# Fitting a minibinder to a Vibrionaceae AAA family ATPase

How can one small protein complement a surface where leucine, isoleucine and tyrosine lie among glutamines, acidic side chains and exposed loop backbone? Covering nonpolar groups generally pays, but a polar group taken out of water needs a new partner. This site on an AAA family ATPase from Vibrionaceae poses that problem to the β-sheet of a 70-residue minibinder.

Target sequence: MPKIIFVSGVHGVGKSTLCGKLSEKFRWSHYSCSDLIKENSDYVEGTKLVSSADKNQQALLIGLSQLTEEVVLLDGHFCLLNDEEQVIELSFEVFDAISPSAILLVTCEEETIHQRLKQRGGHVISLDKLAELQKHEILRSKHYSSQSNCKLFDYRSPNPCADLMLDLRTCV

Starting binder: SEKEEVIKFFEKIMEERGLEVYVLKISRFGNYWLFKVKPKDDLNLLIYVIIRNEDGKFKLVAINSKRLPQ

A model of the two together, with the target as the first chain:
């Protein structure tokens, strides 16, 4: 079973860039929750025979069970926006099932995230909603860290990550 | 051991369902146990049986399957 570093942060915060640097330095594989869920969604389509659980949680667990690496960077979120742009907090049962060895919380100035999202194109939520989402992500990830006694590392994008790399190496 | 106990629980579920299976892999994630299996009479079907340990009591969470391409 791989040791999982759960990389938390809102979309556009710089998780992929940081994970790329960590992967190059430590040769850790990088996966996303959304990709693992998508790749395994065919297992959870159709009729279930016994007690139901969140289909996304089941697809994620199936995806995680297929991993063979010793250490994995798993990016995702503790919070998301629904279609009405309301912040939804994910159940801690999801993160208990993941059983992360550490949480890496990635934050960035909201205006910077907003500009990155605009440059990518497509629909961009308002700066106010982005700020609300990042606030909830920070609070929820820290709440889970405290409740689960899982070590949490703060990283502010785009700061240098050398000190973070030293701290993470001692954790895993 | 908890693994021996969850295997007994898994075997009881298979018996109740009338399934004879090859067990390909057993994985643990926190309180969850995942059994990757194939029915002996249908090797194109891949099944994950997901079991949760709730304070020493096992519960069947899901039986999820997909049909493999031929």
């Amino acid at each position: 079973m791989p040791k999982i570093i759960f990389v938390s942060g809102v979309h556009g915060v710089g998780k992929s860039t940081l994970c790329g640097k960590l992967s190059e330095k430590f040769r850790w594989s990088h996966y996303s929750c959304s990709d693992l869920i998508k790749e395994n969604s065919d297992y959870v389509e159709g009729t279930k025979l016994v007690s139901s659980a969140d289909k996304n949680q089941q697809a994620l667990l199936i995806g995680l069970s297929q991993l063979t690496e010793e250490v994995v960077l798993l990016d995702g979120h503790f919070c998301l926006l629904n279609d009405e742009e309301q912040v939804i907090e994910l159940s801690f049962e999801v993160f208990d099932a993941i059983s992360p060895s550490a949480i890496l919380l990635v934050t960035c100035e909201e205006e910077t995230i907003h500009q990155r999202l605009k440059q990518r194109g497509g629909h961009v939520i308002s700066l106010d909603k982005l700020a609300e989402l990042q606030k909830h992500e920070i609070l929820r990830s820290k709440h889970y860290s405290s409740q689960s006694n899982c070590k949490l590392f703060d990283y502010r994008s785009p700061n240098p990550c050398a000190d973070l790399m030293l701290d993470l190496r001692t954790c895993v | 051991s908890e693994k021996e106990e969850v295997i007994k629980f898994f075997e009881k579920i298979m018996e109740e369902r009338g399934l004879e299976v090859y067990v390909l892999k057993i994985s643990r994630f926190g309180n969850y146990w995942l059994f990757k299996v194939k029915p002996k009479d249908d090797l194109n079907l891949l099944i994950y049986v997901i079991i949760r340990n709730e304070d020493g009591k096992f519960k069947l969470v899901a039986i999820n399957s997909k049909r493999l391409p031929q």

All structures and changes in binding described here are computed, and none has been checked by experiment. Each mutant is made from the template, meaning the best design so far, and is compared with it.

## N64W

Q: What does N64W, on binder strand 4, do?

A: Predicted affinity is higher, and this mutant becomes the template. Asparagine touches target Y43 and hydrogen-bonds to Q58. Tryptophan keeps both interactions and also reaches target V44, E45, V50, K55 and I62. In this background, the broader coverage probably outweighs a lost hydrogen bond between binder Y32 and target Q57.

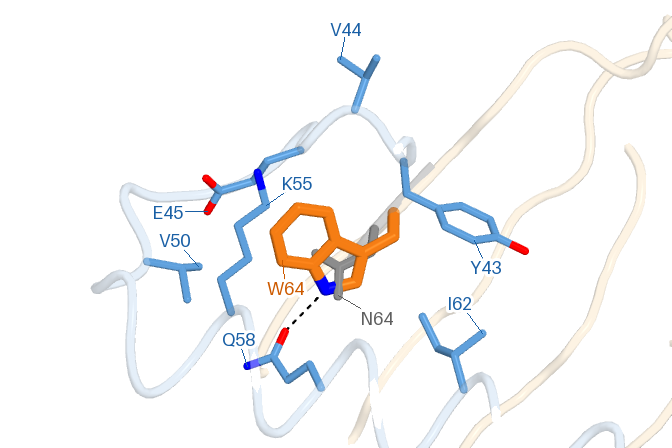
N64W, with the old side chain gray, the new one orange, and target Y43, V44, E45, V50, K55, Q58 and I62 blue. Dashes in these pictures mark polar contacts in a single prediction; only those that persist from model to model count as bonds in the text.

## R17N, R52V and S65I

Q: How do R17N in helix 1, R52V on strand 3 and S65I on strand 4 fare together?

A: They are predicted to be neutral, so the template stays. Binder R52 loses its salt bridge to target E93, and R17 its faint contact with target G46. Isoleucine 65 meets G46 and keeps the backbone hydrogen bond to target V44, which needs no particular side chain. Gains and losses may cancel.

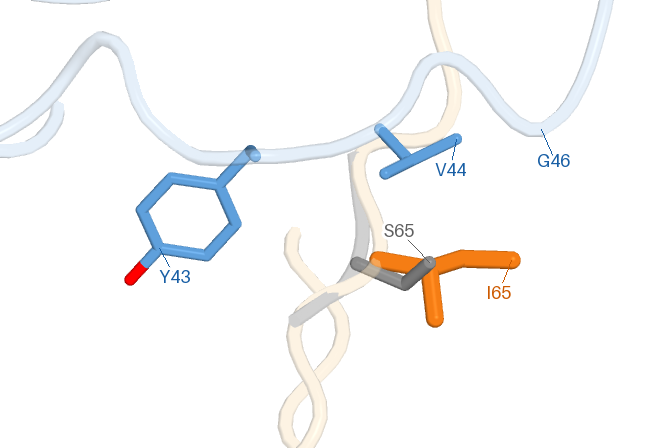
S65I beside target Y43, V44 and G46.

## R52K and A62I

Q: What follows from pairing R52K with A62I on strand 4?

A: The pair is computed to be strongly unfavorable and is dropped. No reliable bound structure emerges. Binder A62 only grazes target T47 and Q58, and a branched isoleucine may not fit there. Lysine preserves the charge facing target E93, making it the less likely cause, though neither substitution is isolated.

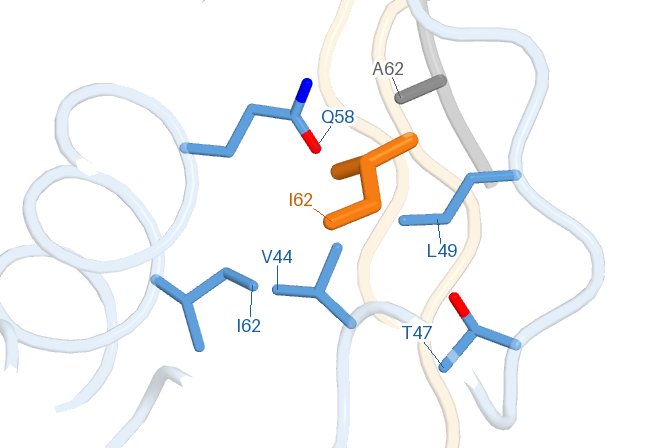
A62I with target V44, T47, L49, Q58 and I62.

## K25H

Q: How does K25H, on strand 1, compare with the template?

A: Predicted affinity is much lower, and lysine stays. Binder K25 hydrogen-bonds to the backbone of target S65, whereas the mutant cannot be placed with confidence. Histidine, shorter and mostly uncharged, may be unable to supply that bond.

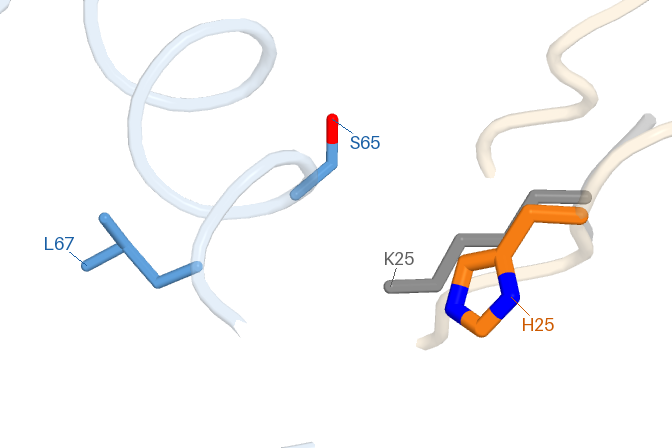
K25H near target S65 and L67.

## K66Y

Q: What is the effect of K66Y on strand 4?

A: It is predicted to be strongly deleterious and is discarded. Binder K66 forms a salt bridge with target D42 and lies against Y43. The mutant's binding geometry is uncertain, but removing a positive charge beside aspartate is a plausible cause.

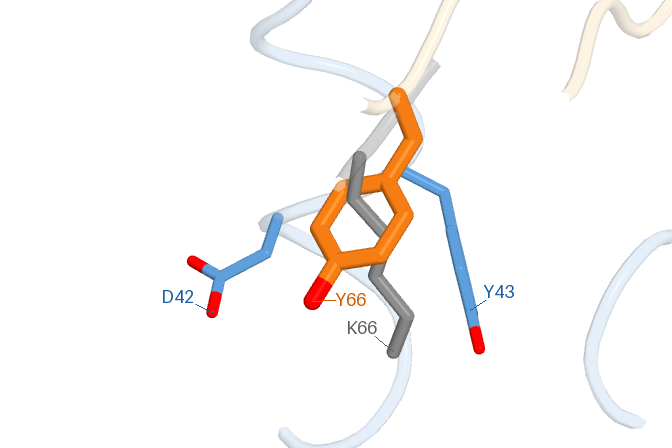
K66Y beside target D42 and Y43.

## Y32V and I50T

Q: What happens with Y32V on strand 2 and I50T on strand 3?

A: Predicted affinity is lower, so neither is kept. Binder Y32 covers target L61 and hydrogen-bonds to E93, while valine scarcely reaches L61. Threonine 50 keeps isoleucine's contact with target Q58 and adds a hydrogen bond, but binder L34 and W64 both lose some packing. Reduced nonpolar coverage may outweigh the new bond.

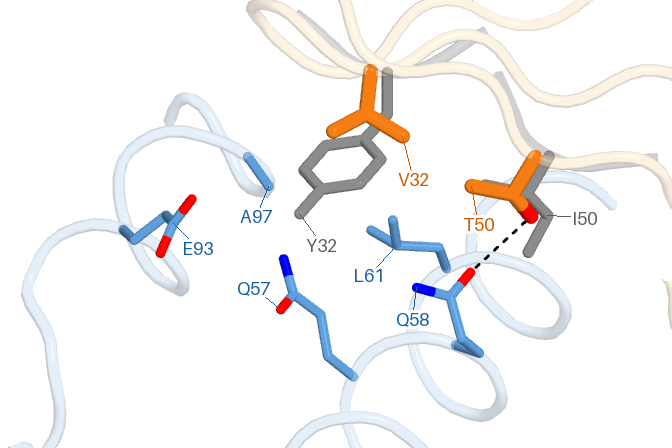
Y32V and I50T with target Q57, Q58, L61, E93 and A97.

## F29L and N31R

Q: How does the binder respond to F29L on strand 1 and N31R in the following loop?

A: The pair is computed to be favorable and enters the template. Leucine retains phenylalanine's contacts with target M1, L64 and S65, but here gives up L61 and A97. Binder N31 has no lasting partner, whereas arginine forms a salt bridge with target E93. That pairing may help, though the substitutions cannot be credited separately.

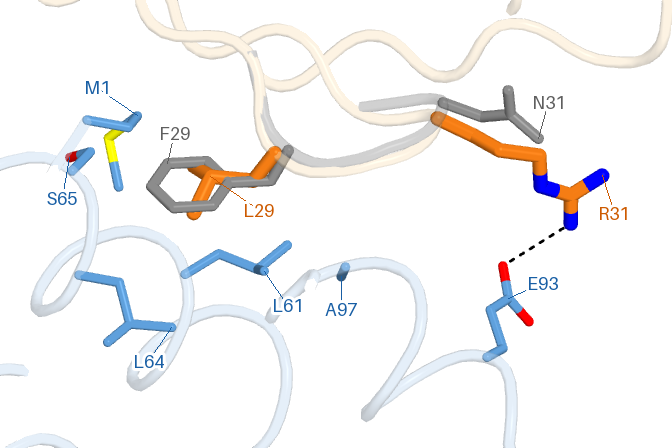
F29L and N31R with target M1, L61, L64, S65, E93 and A97.

## Y48F

Q: Y48F removes a hydroxyl on strand 3. What is the result?

A: Predicted affinity is higher, and the substitution is carried forward. Both rings rest against target Y43 and I62, but phenylalanine replaces the hydrogen bond to target Q66 with simple packing. Perhaps that bond does not repay the cost of stripping water from the hydroxyl.

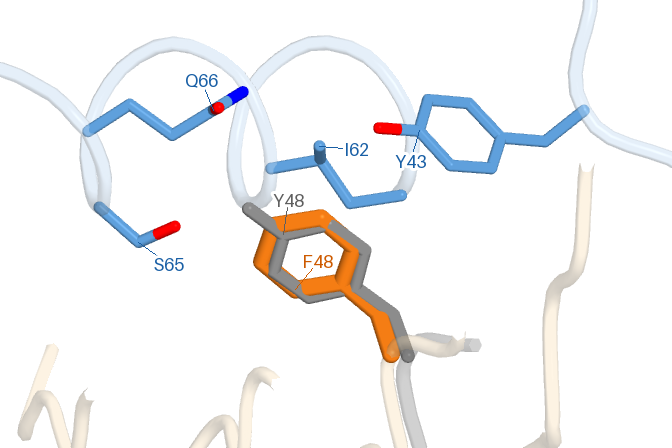
Y48F among target Y43, I62, S65 and Q66.

## Y32F, L46E and A62G

Q: What do Y32F, L46E and A62G, on strands 2, 3 and 4, do in combination?

A: They are predicted to be beneficial, and all join the template. Phenylalanine 32 still meets target L61 and E93, without tyrosine's hydrogen bonds or its contact with A97. Glutamate 46 hydrogen-bonds to target Y43, which leucine only brushes. Glycine 62, like alanine, makes little contact, but it may let the strand settle closer: binder L60 now meets target L49, and the backbone of binder V61 bonds to target Q58. Each substitution's share is unknown.

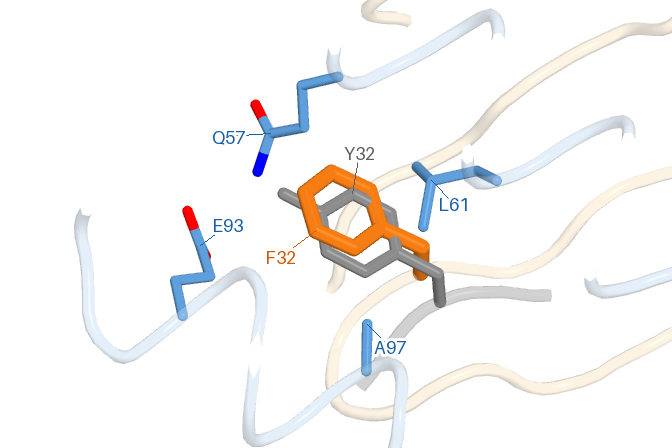
Y32F with target Q57, L61, E93 and A97.

## R28Y

Q: What does R28Y, on strand 1, do to predicted affinity?

A: It leaves it about the same, and the template stands. Neither side chain engages the target consistently, which probably explains the indifference.

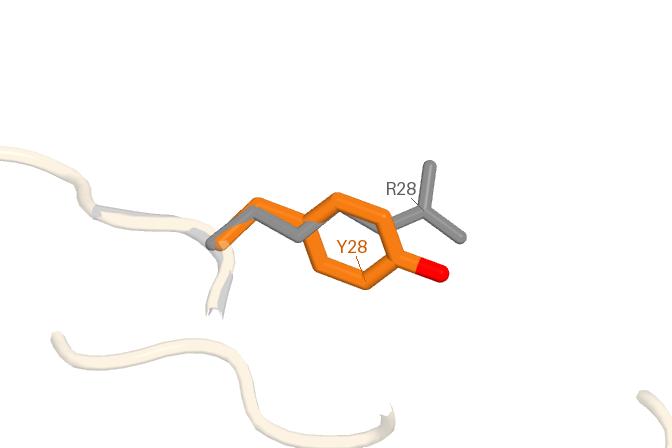
R28Y, with no target residue near enough to draw.

## R52K and W64N

Q: What happens when R52K accompanies the reversion W64N?

A: The pair is predicted to be neutral and is not adopted. Lysine preserves the salt bridge to target E93. Asparagine covers less than tryptophan but hydrogen-bonds to target T47 as well as Q58. Strand 4 loses backbone bonds to target Q58 and G46 while gaining one to Y43. These new polar contacts may compensate for the missing ring.

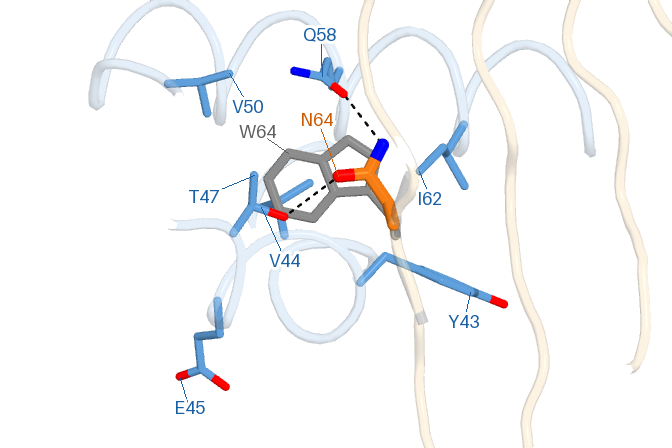
W64N with target Y43, V44, E45, T47, V50, Q58 and I62.

## L34E and I63L

Q: How do L34E on strand 2 and I63L on strand 4 fare?

A: Predicted affinity is far lower, and both are dropped. No dependable complex emerges. Binder L34 lies against target L61 and I62, where burying a carboxylate should be costly. I63L is chemically milder but could contribute, since binder I63 touches target T47 and shares a backbone bond with G46.

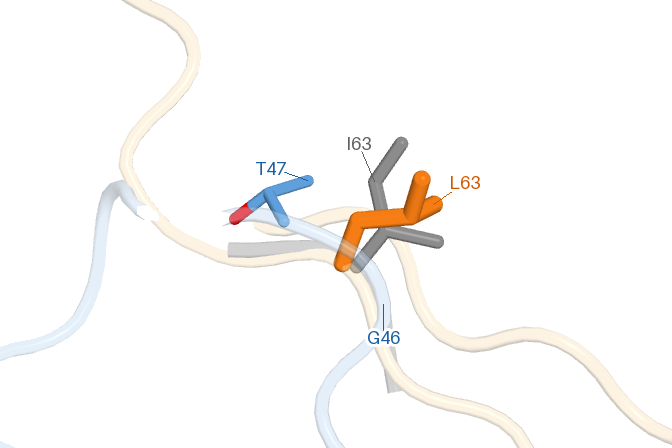
I63L laid onto the template's pose, beside target G46 and T47.

## L34V and F48H

Q: What comes of L34V with F48H, on strands 2 and 3?

A: The computed effect is neutral, leaving the template unchanged. Valine trades leucine's contacts with target L61 and I62 for target S65. Histidine keeps a ring against target Y43 and I62 but loses Q66. Added packing by binder S27 and L29 may offset these losses.

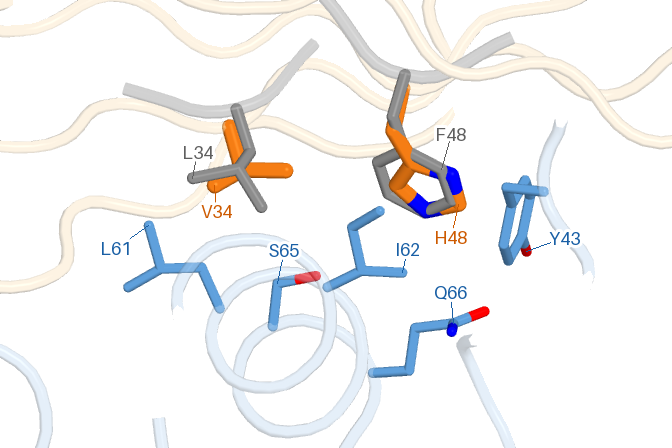
F48H and L34V with target Y43, L61, I62, S65 and Q66.

## S27E and W64S

Q: What is the outcome of S27E on strand 1 together with W64S?

A: The pair is computed to be unfavorable and is set aside. Glutamate 27 reaches target M1 and firms up a faint contact with target S65. Serine 64 retains only target Y43 and Q58, and the backbone bonds shift as with W64N. Serine lacks asparagine's bond to target T47, which may matter, although S27E could share the blame.

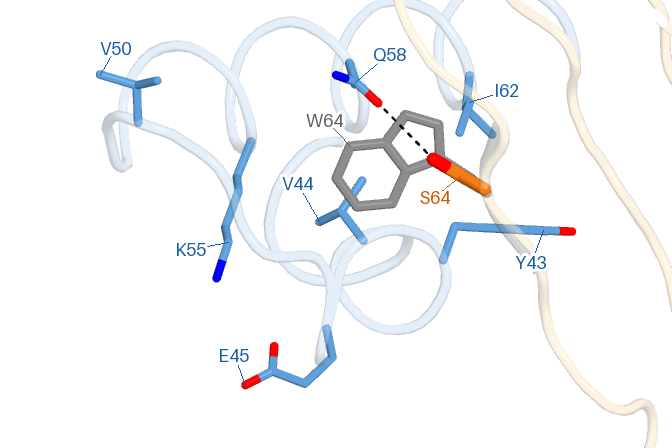
W64S with target Y43, V44, E45, V50, K55, Q58 and I62.

## K36V

Q: How does K36V, on strand 2, affect the design?

A: It is predicted to be strongly deleterious, so lysine remains. Binder K36 only skims target Q66, and the mutant has no trustworthy bound model. The contacts do not explain so large an effect.

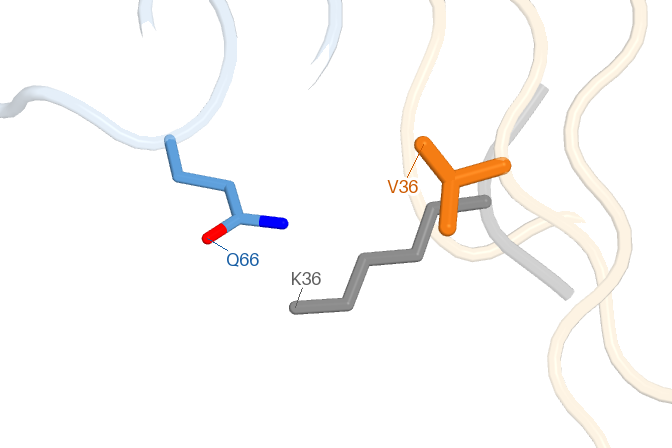
K36V near target Q66.

## R52K and I63M

Q: What does R52K do when paired with I63M?

A: Predicted affinity is essentially unchanged, and the template is retained. Lysine maintains the salt bridge to target E93, while methionine keeps the contact with target T47 and the backbone bond to G46. The replacements appear to do the same jobs.

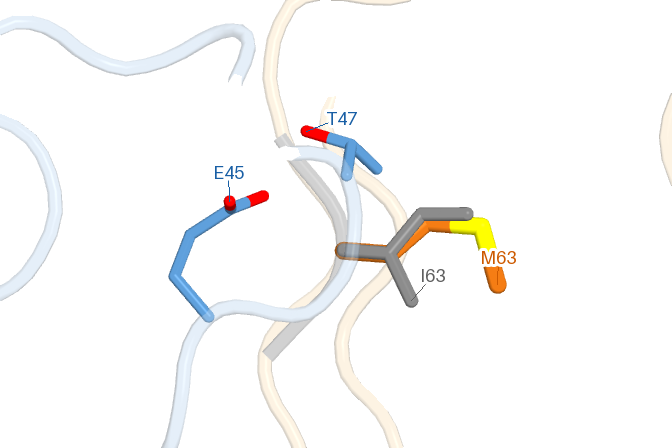
I63M beside target E45 and T47.

## S27Y and L60F

Q: What happens when S27Y and L60F add rings to strands 1 and 4?

A: The pair is computed to be strongly unfavorable and is not kept. Tyrosine presses more fully than serine against target S65, and binder K25 loses its bond there. Position 60 switches from target L49 to T47, and binder V61 loses its backbone bond to target Q58. Either ring may be displacing its neighbors.

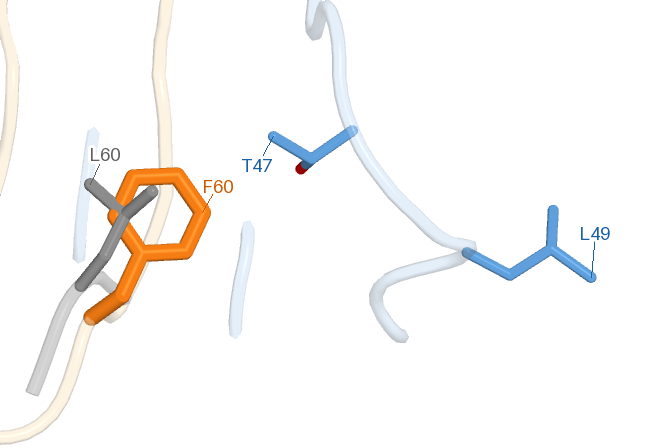
L60F with target T47 and L49.

## The resulting design

The best design carries F29L, N31R, Y32F, L46E, Y48F, A62G and N64W. Its predicted affinity is far higher than that of the start, and its interface is modelled with confidence.

Final binder: SEKEEVIKFFEKIMEERGLEVYVLKISRLGRFWLFKVKPKDDLNLEIFVIIRNEDGKFKLVGIWSKRLPQ

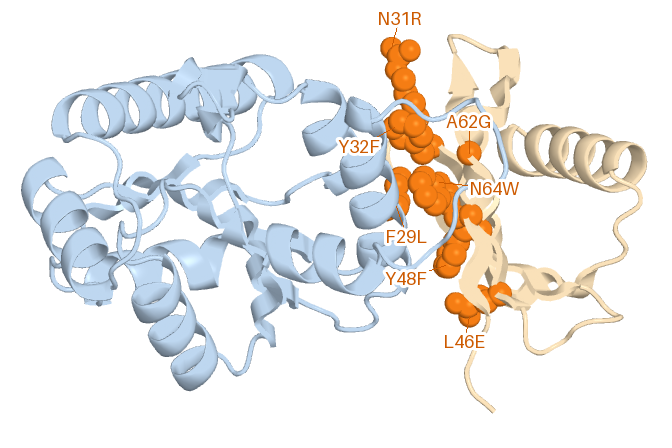
The final complex, with the target pale blue, the binder pale orange, and side chains that differ from the start as orange spheres.

## What this target wants

The predictions favor a largely nonpolar sheet face over target Q58, L61 and I62, supplied by binder L29, F32, L34, F48 and I50. Position 48 does better with phenylalanine than tyrosine. Tryptophan at 64 spans the target's helix and loop, although asparagine, alongside R52K, matches it in the later template. Strand 4 makes backbone bonds to target V44, G46 and Q58, and appears to suit a small residue at 62 and leucine at 60.

Around this center, the favored polar pairings are binder K25 with the backbone of target S65, binder K66 with target D42, and binder E46 with target Y43. Arginine or lysine at 52 pairs with target E93, though that bridge seems dispensable in an early template. The bridge from binder R31 is not among the final contacts.

The predictions argue against K25H, K66Y and, for unclear reasons, K36V. Less certainly, because these substitutions come in pairs, they disfavor a negative charge at 34, shrinking 32 and 50 together, serine at 64, and added bulk at 27, 60 or 62.